Client: The target is ketohydroxyglutarate aldolase from Methylobacterium: MSEVQVSVSIPDSDRFESTVQAASAIGLKVQDKLDILGVATGSISRSALGKLRDVPGVDSVEVQREVGIPARVR

The starting antibody Fv, numbered sequentially along each chain, is: VH: QVQLVQSGAEVKKPGSSVKVSCKASGGSSSIRDISWVRQAPGQGLEWMGGIDLDDGTTNYAQKFQGRVTITADESTSTAYMELSSLRSEDTAVYYCARGIGYLNIAFGIWGQGTMVTVSS VL: DIQMTQSPSTLSASVGDRVTITCRASRDINLLLAWYQQKPGKAPKLLIYLAFFLGSGVPSRFSGSGSGTEFTLTISSLQPDDFATYYCQQADDDDPWTFGGGTKVEIK

A model of the two together, with the target as the first chain:
């Protein structure tokens, strides 16, 4: 399994769209943009999780599971 | 506070080889990804190749394929670049550089450069 | 290989001027573009990465913009410390990384 579902926390609303664009450039396939919540969801290669966490504006990256409630670690 | 410290200047004859070292010191002592970039006098920057420590692969610019070998020794936090069959046009400053944390898309930290002069 | 075309190759400017340098990629590189400043005898210094994020300690008068194939570095009000040569660099995953030819910013 090489791809995982993630929730990406981006708390600064002024930087939300630019941070999502940067995350997409490093490999995040964006599914939902929940700008009011400061969260973007999508899928990414498991090997790129470290890169995604280092994108400026990203506070945290939580791996979601197909079944059950996504883990929230903030 | 992380620094990349390179070996000293070298004068070489055509046909010989040079091996430049790059040691990481300060904050994080481990080498993540290292690229080598050279700059001939009065010229621009030229990427030669790099090593990806996640899977150990090397990637070389086509111009240098067959002449350059990039290696790393994680136990000493040192990377090496060896360039063989030297010619006068290989006279340049050779830099090592690494990314920003795990972001290996830009060179956040650079060594001081190593001047290599190739002359007969 | 992705070719990076940088313009102008040289520009003359005065302190306080707004300076704009452009970089064009031969194909779409998304936001995978960095800018560097280099002074004589020194290693390059990272200014901008991912097209518009400032590197550590970089003054806010520097900004980057663009995506895809066209990118711009702007210095909003040129300072004496900014006379240097500037390089762009692409970091596409599938290709060897390449630099633009450089733009030398000289005092007018």
């Amino acid at each position: 399994m090489s791809e995982v579902q993630v929730s990406v926390s981006i708390p600064d609303s002024d930087r939300f769209e630019s941070t999502v664009q940067a995350a997409s450039a490093i490999g995040l396939k964006v599914q939902d943009k929940l700008d009011i919540l400061g969260v973007a969801t999508g899928s990414i290669s498991r090997s790129a999780l470290g890169k995604l966490r280092d994108v400026p504006g990203v506070d945290s990256v939580e791996v979601q599971r197909e079944v059950g409630i996504p883990a929230r670690v903030r | 506070q992380v620094q990349l410290v390179q070996s000293g200047a070298e004068v070489k004859k055509p046909g010989s080889s040079v091996k430049v070292s790059c040691k990481a010191s300060g904050g994080s002592s481990s080498i993540r990804d290292i690229s080598w970039v050279r700059q001939a006098p009065g010229q621009g920057l030229e990427w030669m190749g790099g090593i990806d420590l996640d899977d150990g692969t090397t990637n070389y610019a086509q111009k240098f394929q067959g002449r350059v070998t990039i290696t790393a020794d994680e136990s000493t936090s040192t990377a090496y670049m060896e360039l063989s069959s030297l010619r006068s046009e290989d006279t340049a400053v050779y830099y090592c550089a690494r990314g920003i944390g795990y972001l290996n898309i830009a060179f956040g930290i650079w060594g001081q450069g190593t001047m290599v002069t190739v002359s007969s | 290989d992705i070719q990076m075309t940088q313009s102008p190759s040289t520009l003359s400017a005065s302190v306080g001027d707004r300076v704009t340098i452009t970089c064009r990629a031969s194909r779409d590189i998304n936001l995978l573009l960095a800018w560097y400043q280099q002074k004589p005898g020194k290693a390059p210094k990272l200014l901008i990465y991912l097209a518009f994020f400032l590197g550590s300690g970089v003054p806010s008068r520097f900004s980057g913009s663009g995506s895809g194939t066209e990118f711009t570095l702007t210095i909003s009000s040129l300072q004496p410390d900014d006379f240097a040569t500037y390089y762009c660099q692409q970091a596409d995953d599938d290709d060897p990384w390449t630099f633009g030819g450089g733009t030398k910013v000289e005092i007018k």

Consultant: Every structure and binding outcome here is a prediction from modelling, not a measurement.

Client: Does heavy Y102->T/N104->W make this antibody a weaker binder?

Consultant: Yes, it is predicted to be weaker. In the parent's CDR-H3, Y102 rests against target G50, K51 and D54, with a backbone hydrogen bond to D54, while N104 hydrogen-bonds to K51. The variant cannot be placed reliably. Threonine may cover too little of this helix, or tryptophan may crowd the lysine.

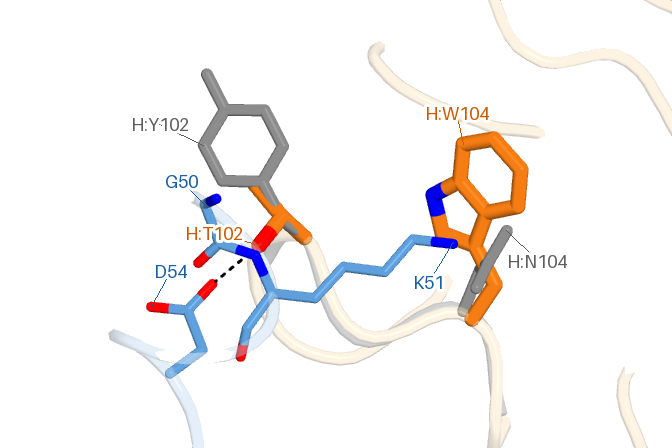
Heavy Y102->T/N104->W near target G50, K51 and D54, with old side chains gray, new ones orange and target residues blue. The close-ups each come from a single predicted structure, whose polar contacts are dashed; some don't hold up in repeat predictions, and the text doesn't count them.

Client: Does heavy S30->T/Y102->R/N104->P reduce affinity?

Consultant: Yes, predicted affinity falls, and again no dependable pose emerges. S30 in CDR-H1 has no stable contact to lose. Arginine could repel target K51, and proline lacks the amide that bonded to it.

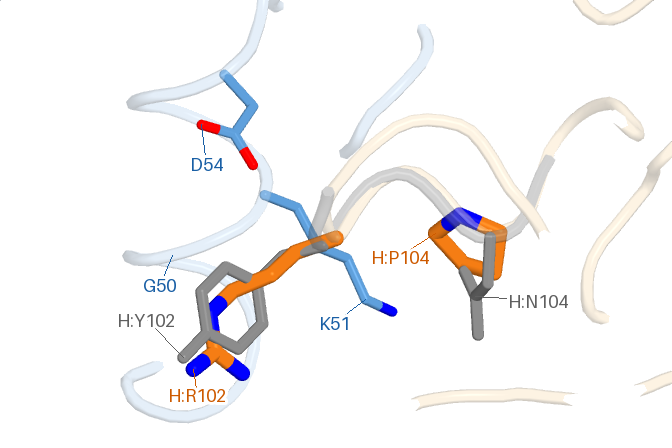
Heavy Y102->R/N104->P near target G50, K51 and D54.

Client: Does heavy L103->V with light F53->I weaken binding?

Consultant: Yes, in the model it does, leaving the pose uncertain. Heavy L103 lies against target K51, D54 and V55, and light F53, in CDR-L2, against A22 and P56. Both replacements are hydrophobic but smaller and beta-branched, so shape probably matters as well as greasiness.

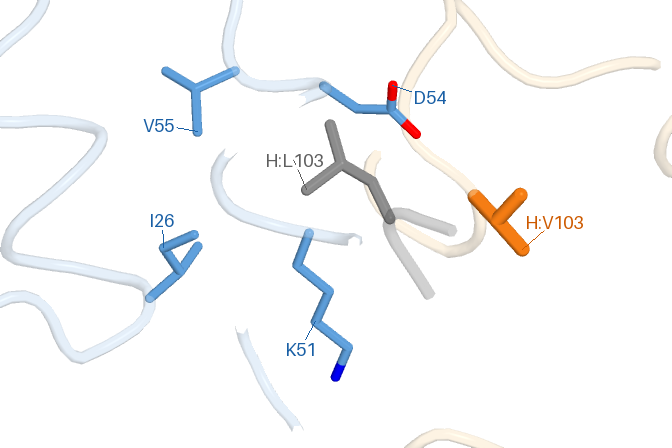
Heavy L103->V near target I26, K51, D54 and V55.

Client: Does heavy Y102->H/N104->D weaken or strengthen the association?

Consultant: It is predicted to strengthen it, and this becomes the parent sequence. Histidine packs less widely than tyrosine, but keeps target G50 and the backbone bond to D54 while adding another hydrogen bond to D54. Aspartate turns the hydrogen bond with target K51 into a salt bridge. Either could suit this charged patch.

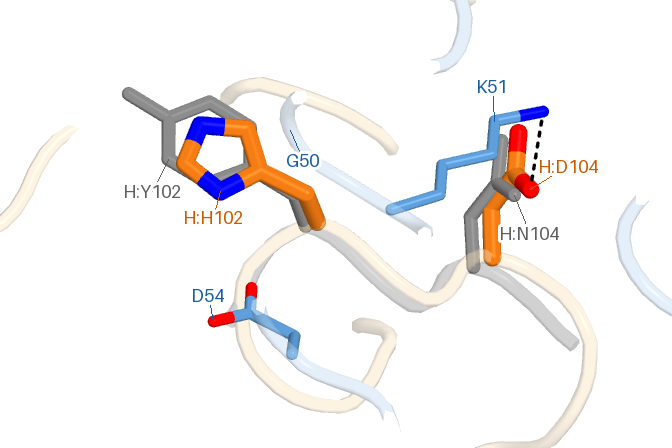
Heavy Y102->H/N104->D near target G50, K51 and D54.

Client: How do heavy G101->S/D104->E and light F52->P affect recognition?

Consultant: Predicted recognition suffers badly, with no trustworthy pose. In the parent, heavy G101 grazes target D54, heavy D104 pairs with K51, and light F52 leans on S18. Serine and proline could distort their loops, while glutamate keeps the charge but changes its reach.

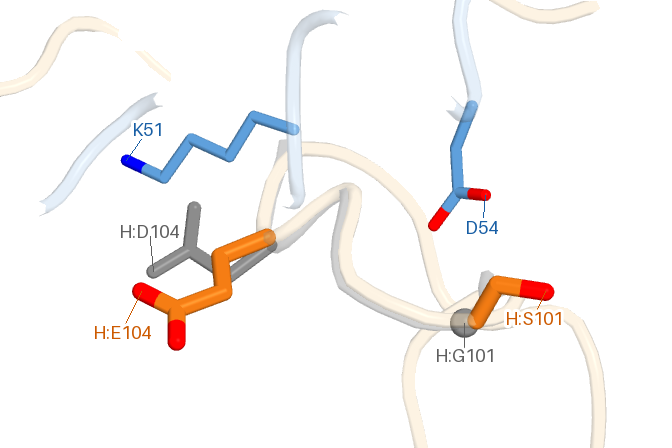
Heavy G101->S/D104->E near target K51 and D54.

Client: Could heavy I100->P with light D94->G give a tighter hold?

Consultant: No, a looser hold is expected. Heavy I100 only brushes target D54, and proline loses that touch. Light 94, in CDR-L3, makes no lasting contact either way. So small a loss explains little, though proline might bend CDR-H3 unfavorably.

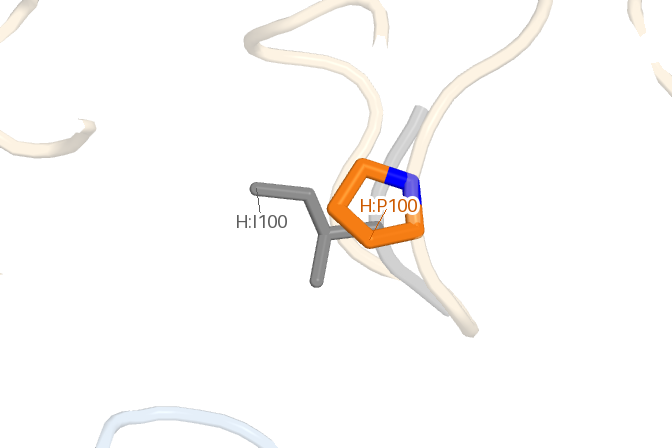
Heavy I100->P, with no target residue close enough to draw.

Client: Does heavy S28->D/T58->I make it a weaker binder?

Consultant: No, it is predicted to be stronger, and both substitutions enter the parent sequence. These CDR-H1 and CDR-H2 positions have no steady hold on the target before or after, so contacts do not explain the gain.

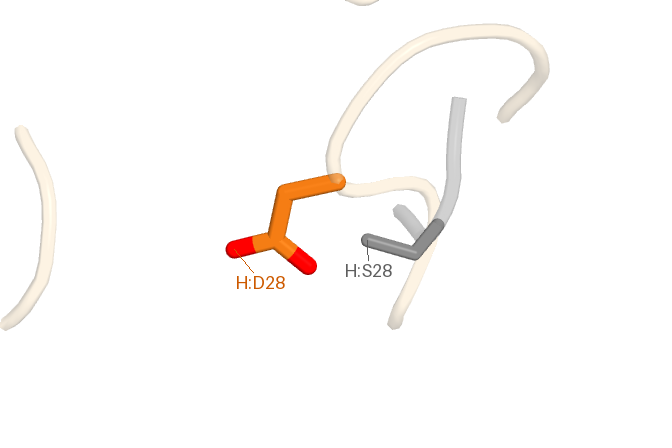
Heavy S28->D, with the old binder laid onto the new pose and no target residue close enough to draw.

Client: Does light D94->G/D95->E reduce affinity?

Consultant: No, computed affinity stays about the same, and the parent is kept. Neither position engages the target in either form. That tolerance makes heavy I100->P the likelier cause of the earlier loss alongside light D94->G.

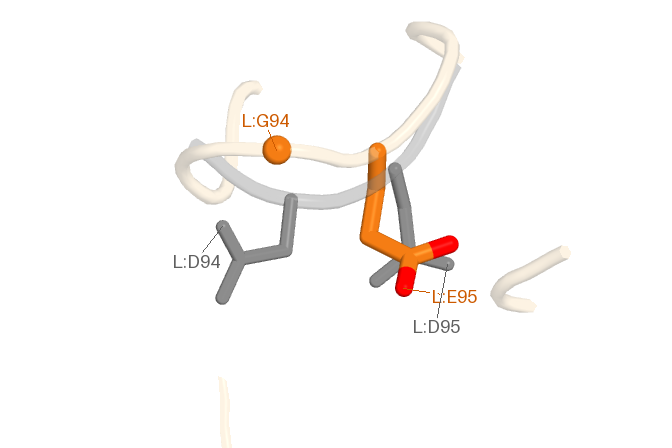
Light D94->G/D95->E, with no target residue close enough to draw.

Client: Does heavy G56->D/I100->P with light D93->K weaken binding?

Consultant: Yes, modelled binding weakens. Heavy 56 and light 93 make no stable contact before or after, and proline skims target D54 as isoleucine did. Nearby, heavy D104 gains packing against target K51, but heavy L103 loses V55, suggesting a shift in CDR-H3.

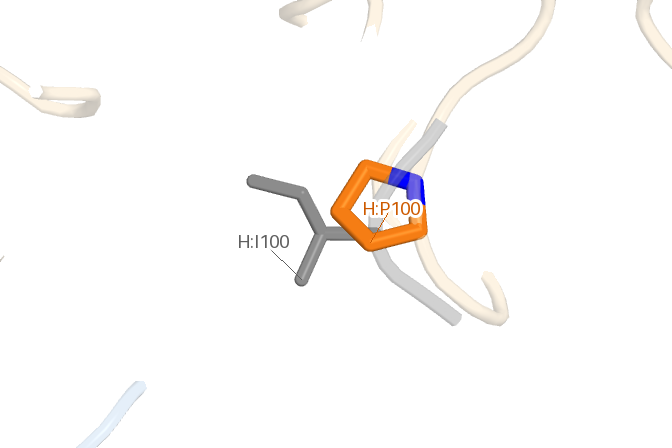
Heavy I100->P, with no target residue near enough to show.

Client: Does heavy G108->A with light D93->K weaken or strengthen the association?

Consultant: It weakens it in the prediction. Neither site contacts the target steadily, old or new, so the cause is unclear. Both variants carrying the charge reversal at light 93 fare worse, though neither isolates it.

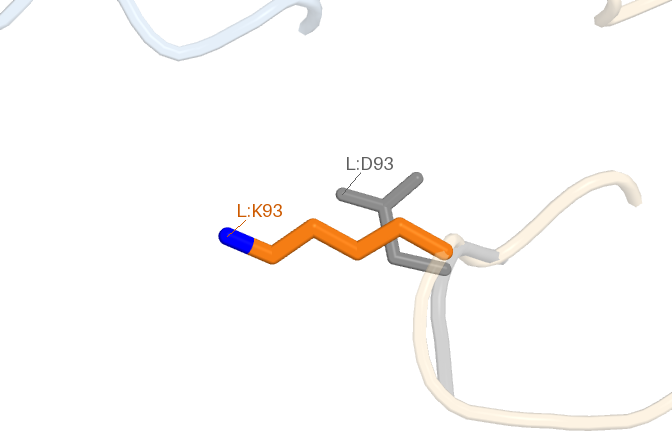
Light D93->K, with no target residue close enough to draw.

Client: What do heavy L103->R and light F53->W do to recognition?

Consultant: Recognition is predicted to suffer greatly, and no reliable pose remains. Arginine would put positive charge beside target K51, where leucine offered nonpolar packing. Tryptophan may be too bulky for phenylalanine's place against target A22 and P56.

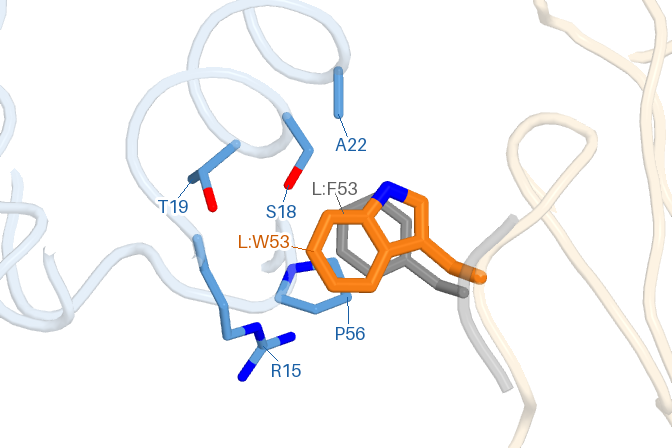
Light F53->W near target R15, S18, T19, A22 and P56.

Client: Could light Y49->H/F53->M tighten the hold?

Consultant: No, the modelled hold is much looser. Framework position 49 still meets target P56 as histidine, and so does methionine at 53, but the contact with target A22 is lost. Aromatic faces pack well against proline, so a smaller ring and a flexible chain may cover this patch poorly.

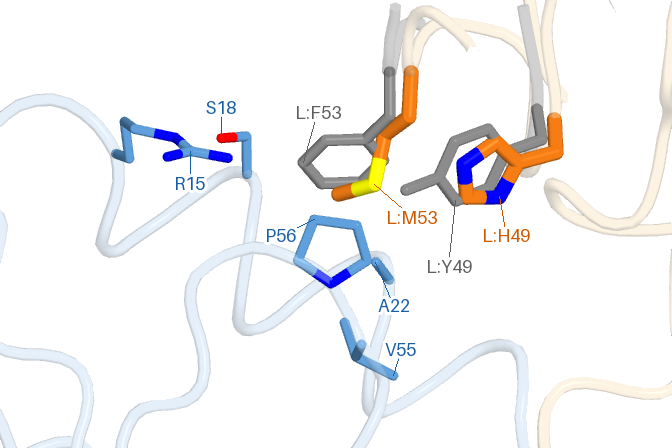
Light Y49->H/F53->M near target R15, S18, A22, V55 and P56.

Client: Does heavy I100->F/D104->N with light F52->M make a weaker binder?

Consultant: Yes, a weaker one is predicted. Heavy 100 still just grazes target D54, but the salt bridge from heavy 104 to K51 fades to a faint touch, as does the packing of light 52 on S18. Heavy L103 also loses target V55. Any of these losses could contribute.

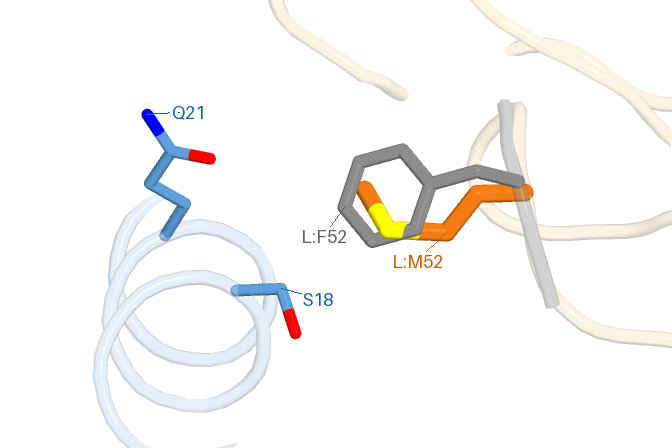
Light F52->M near target S18 and Q21.

Client: Does heavy H102->Q with light F52->Q reduce affinity?

Consultant: No, predicted affinity is left much as it is, and the parent stays. Heavy Q102 retains packing on target G50 and the backbone bond to D54, but drops the additional hydrogen bond. Light Q52 scarcely reaches target S18. Neither that extra bond nor the ring at light 52 appears essential.

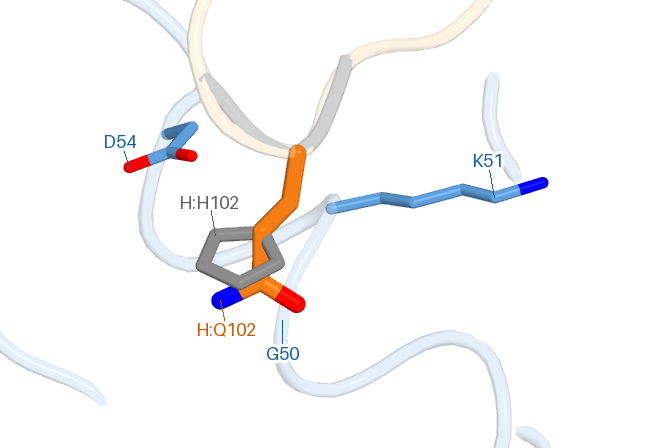
Heavy H102->Q near target G50, K51 and D54.

Client: Does heavy G56->D with light I29->V/F52->M weaken binding?

Consultant: No, computed binding strengthens, making this the parent sequence. Heavy 56 and light 29 have no steady contacts in either form, and methionine touches target S18 less than phenylalanine did, so the contacts leave the gain unexplained. Heavy G56->D and light F52->M each appeared in a weaker variant, so their companions seem to matter.

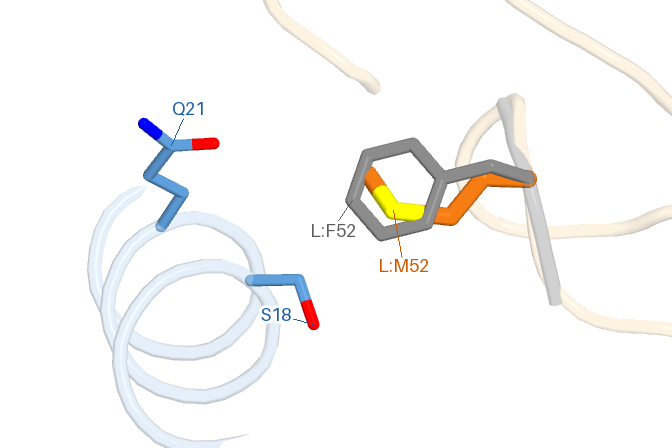
Light F52->M beside target S18 and Q21.

Client: Does heavy R32->Y/D33->N/D104->N weaken or strengthen the association?

Consultant: It is predicted to strengthen it, and the substitutions are kept. Heavy 32 and 33 make no steady contact before or after. Heavy 104 loses its salt bridge to target K51, but heavy D54, in CDR-H2, now forms one. Heavy H102 trades its extra hydrogen bond to target D54 for packing. Perhaps the lysine needs an acidic partner, and either loop can supply it.

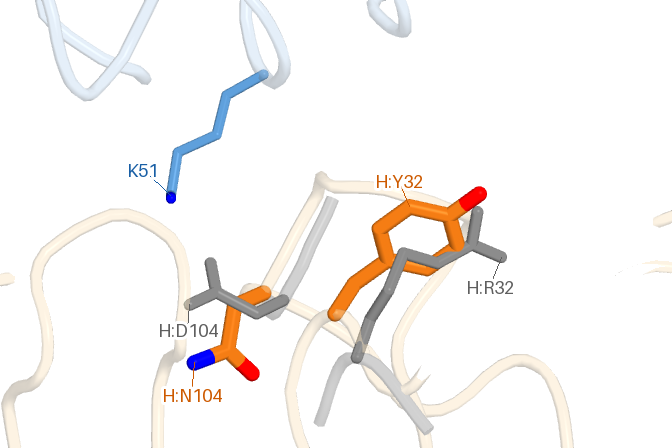
Heavy R32->Y/D104->N with target K51.

Client: Which design is best overall?

Consultant: That last variant, predicted to bind far better than the start, with a confidently modelled interface. It carries heavy S28->D/R32->Y/D33->N/G56->D/T58->I/Y102->H and light I29->V/F52->M, with heavy 104 back to asparagine: VH: QVQLVQSGAEVKKPGSSVKVSCKASGGDSSIYNISWVRQAPGQGLEWMGGIDLDDDTINYAQKFQGRVTITADESTSTAYMELSSLRSEDTAVYYCARGIGHLNIAFGIWGQGTMVTVSS VL: DIQMTQSPSTLSASVGDRVTITCRASRDVNLLLAWYQQKPGKAPKLLIYLAMFLGSGVPSRFSGSGSGTEFTLTISSLQPDDFATYYCQQADDDDPWTFGGGTKVEIK

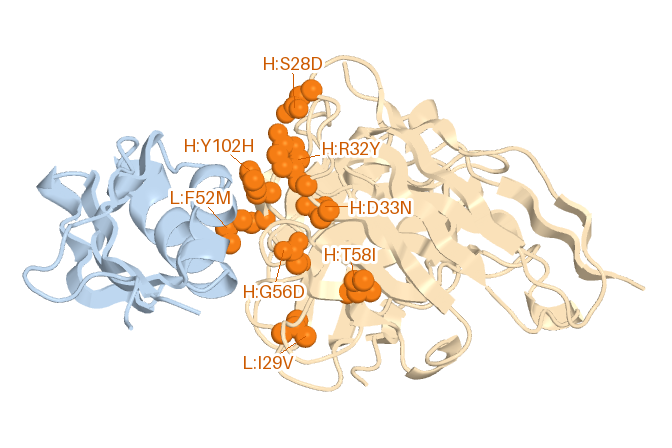
The final complex, with target pale blue, binder pale orange and side chains that differ from the start as orange spheres.

Client: What does this target want from a binder?

Consultant: The predictions favor acidic side chains around target K51, supplied finally by heavy D52 and D54. They favor histidine or glutamine at heavy 102, covering target G50 with a backbone bond to target D54, and leucine at heavy 103 against K51, D54 and V55. On the light chain, they favor aromatic Y49 and F53 over target P56, with F53 reaching A22. Light N30 and L32 pack on target A25 and light L31 on Q21, though no variant tests them. Light 52 is more forgiving.

The predictions discourage proline in CDR-H3, arginine at heavy 102 or 103, lysine at light 93, and replacing heavy L103 or light F53. Each of those changes came with others, so these warnings remain inferences.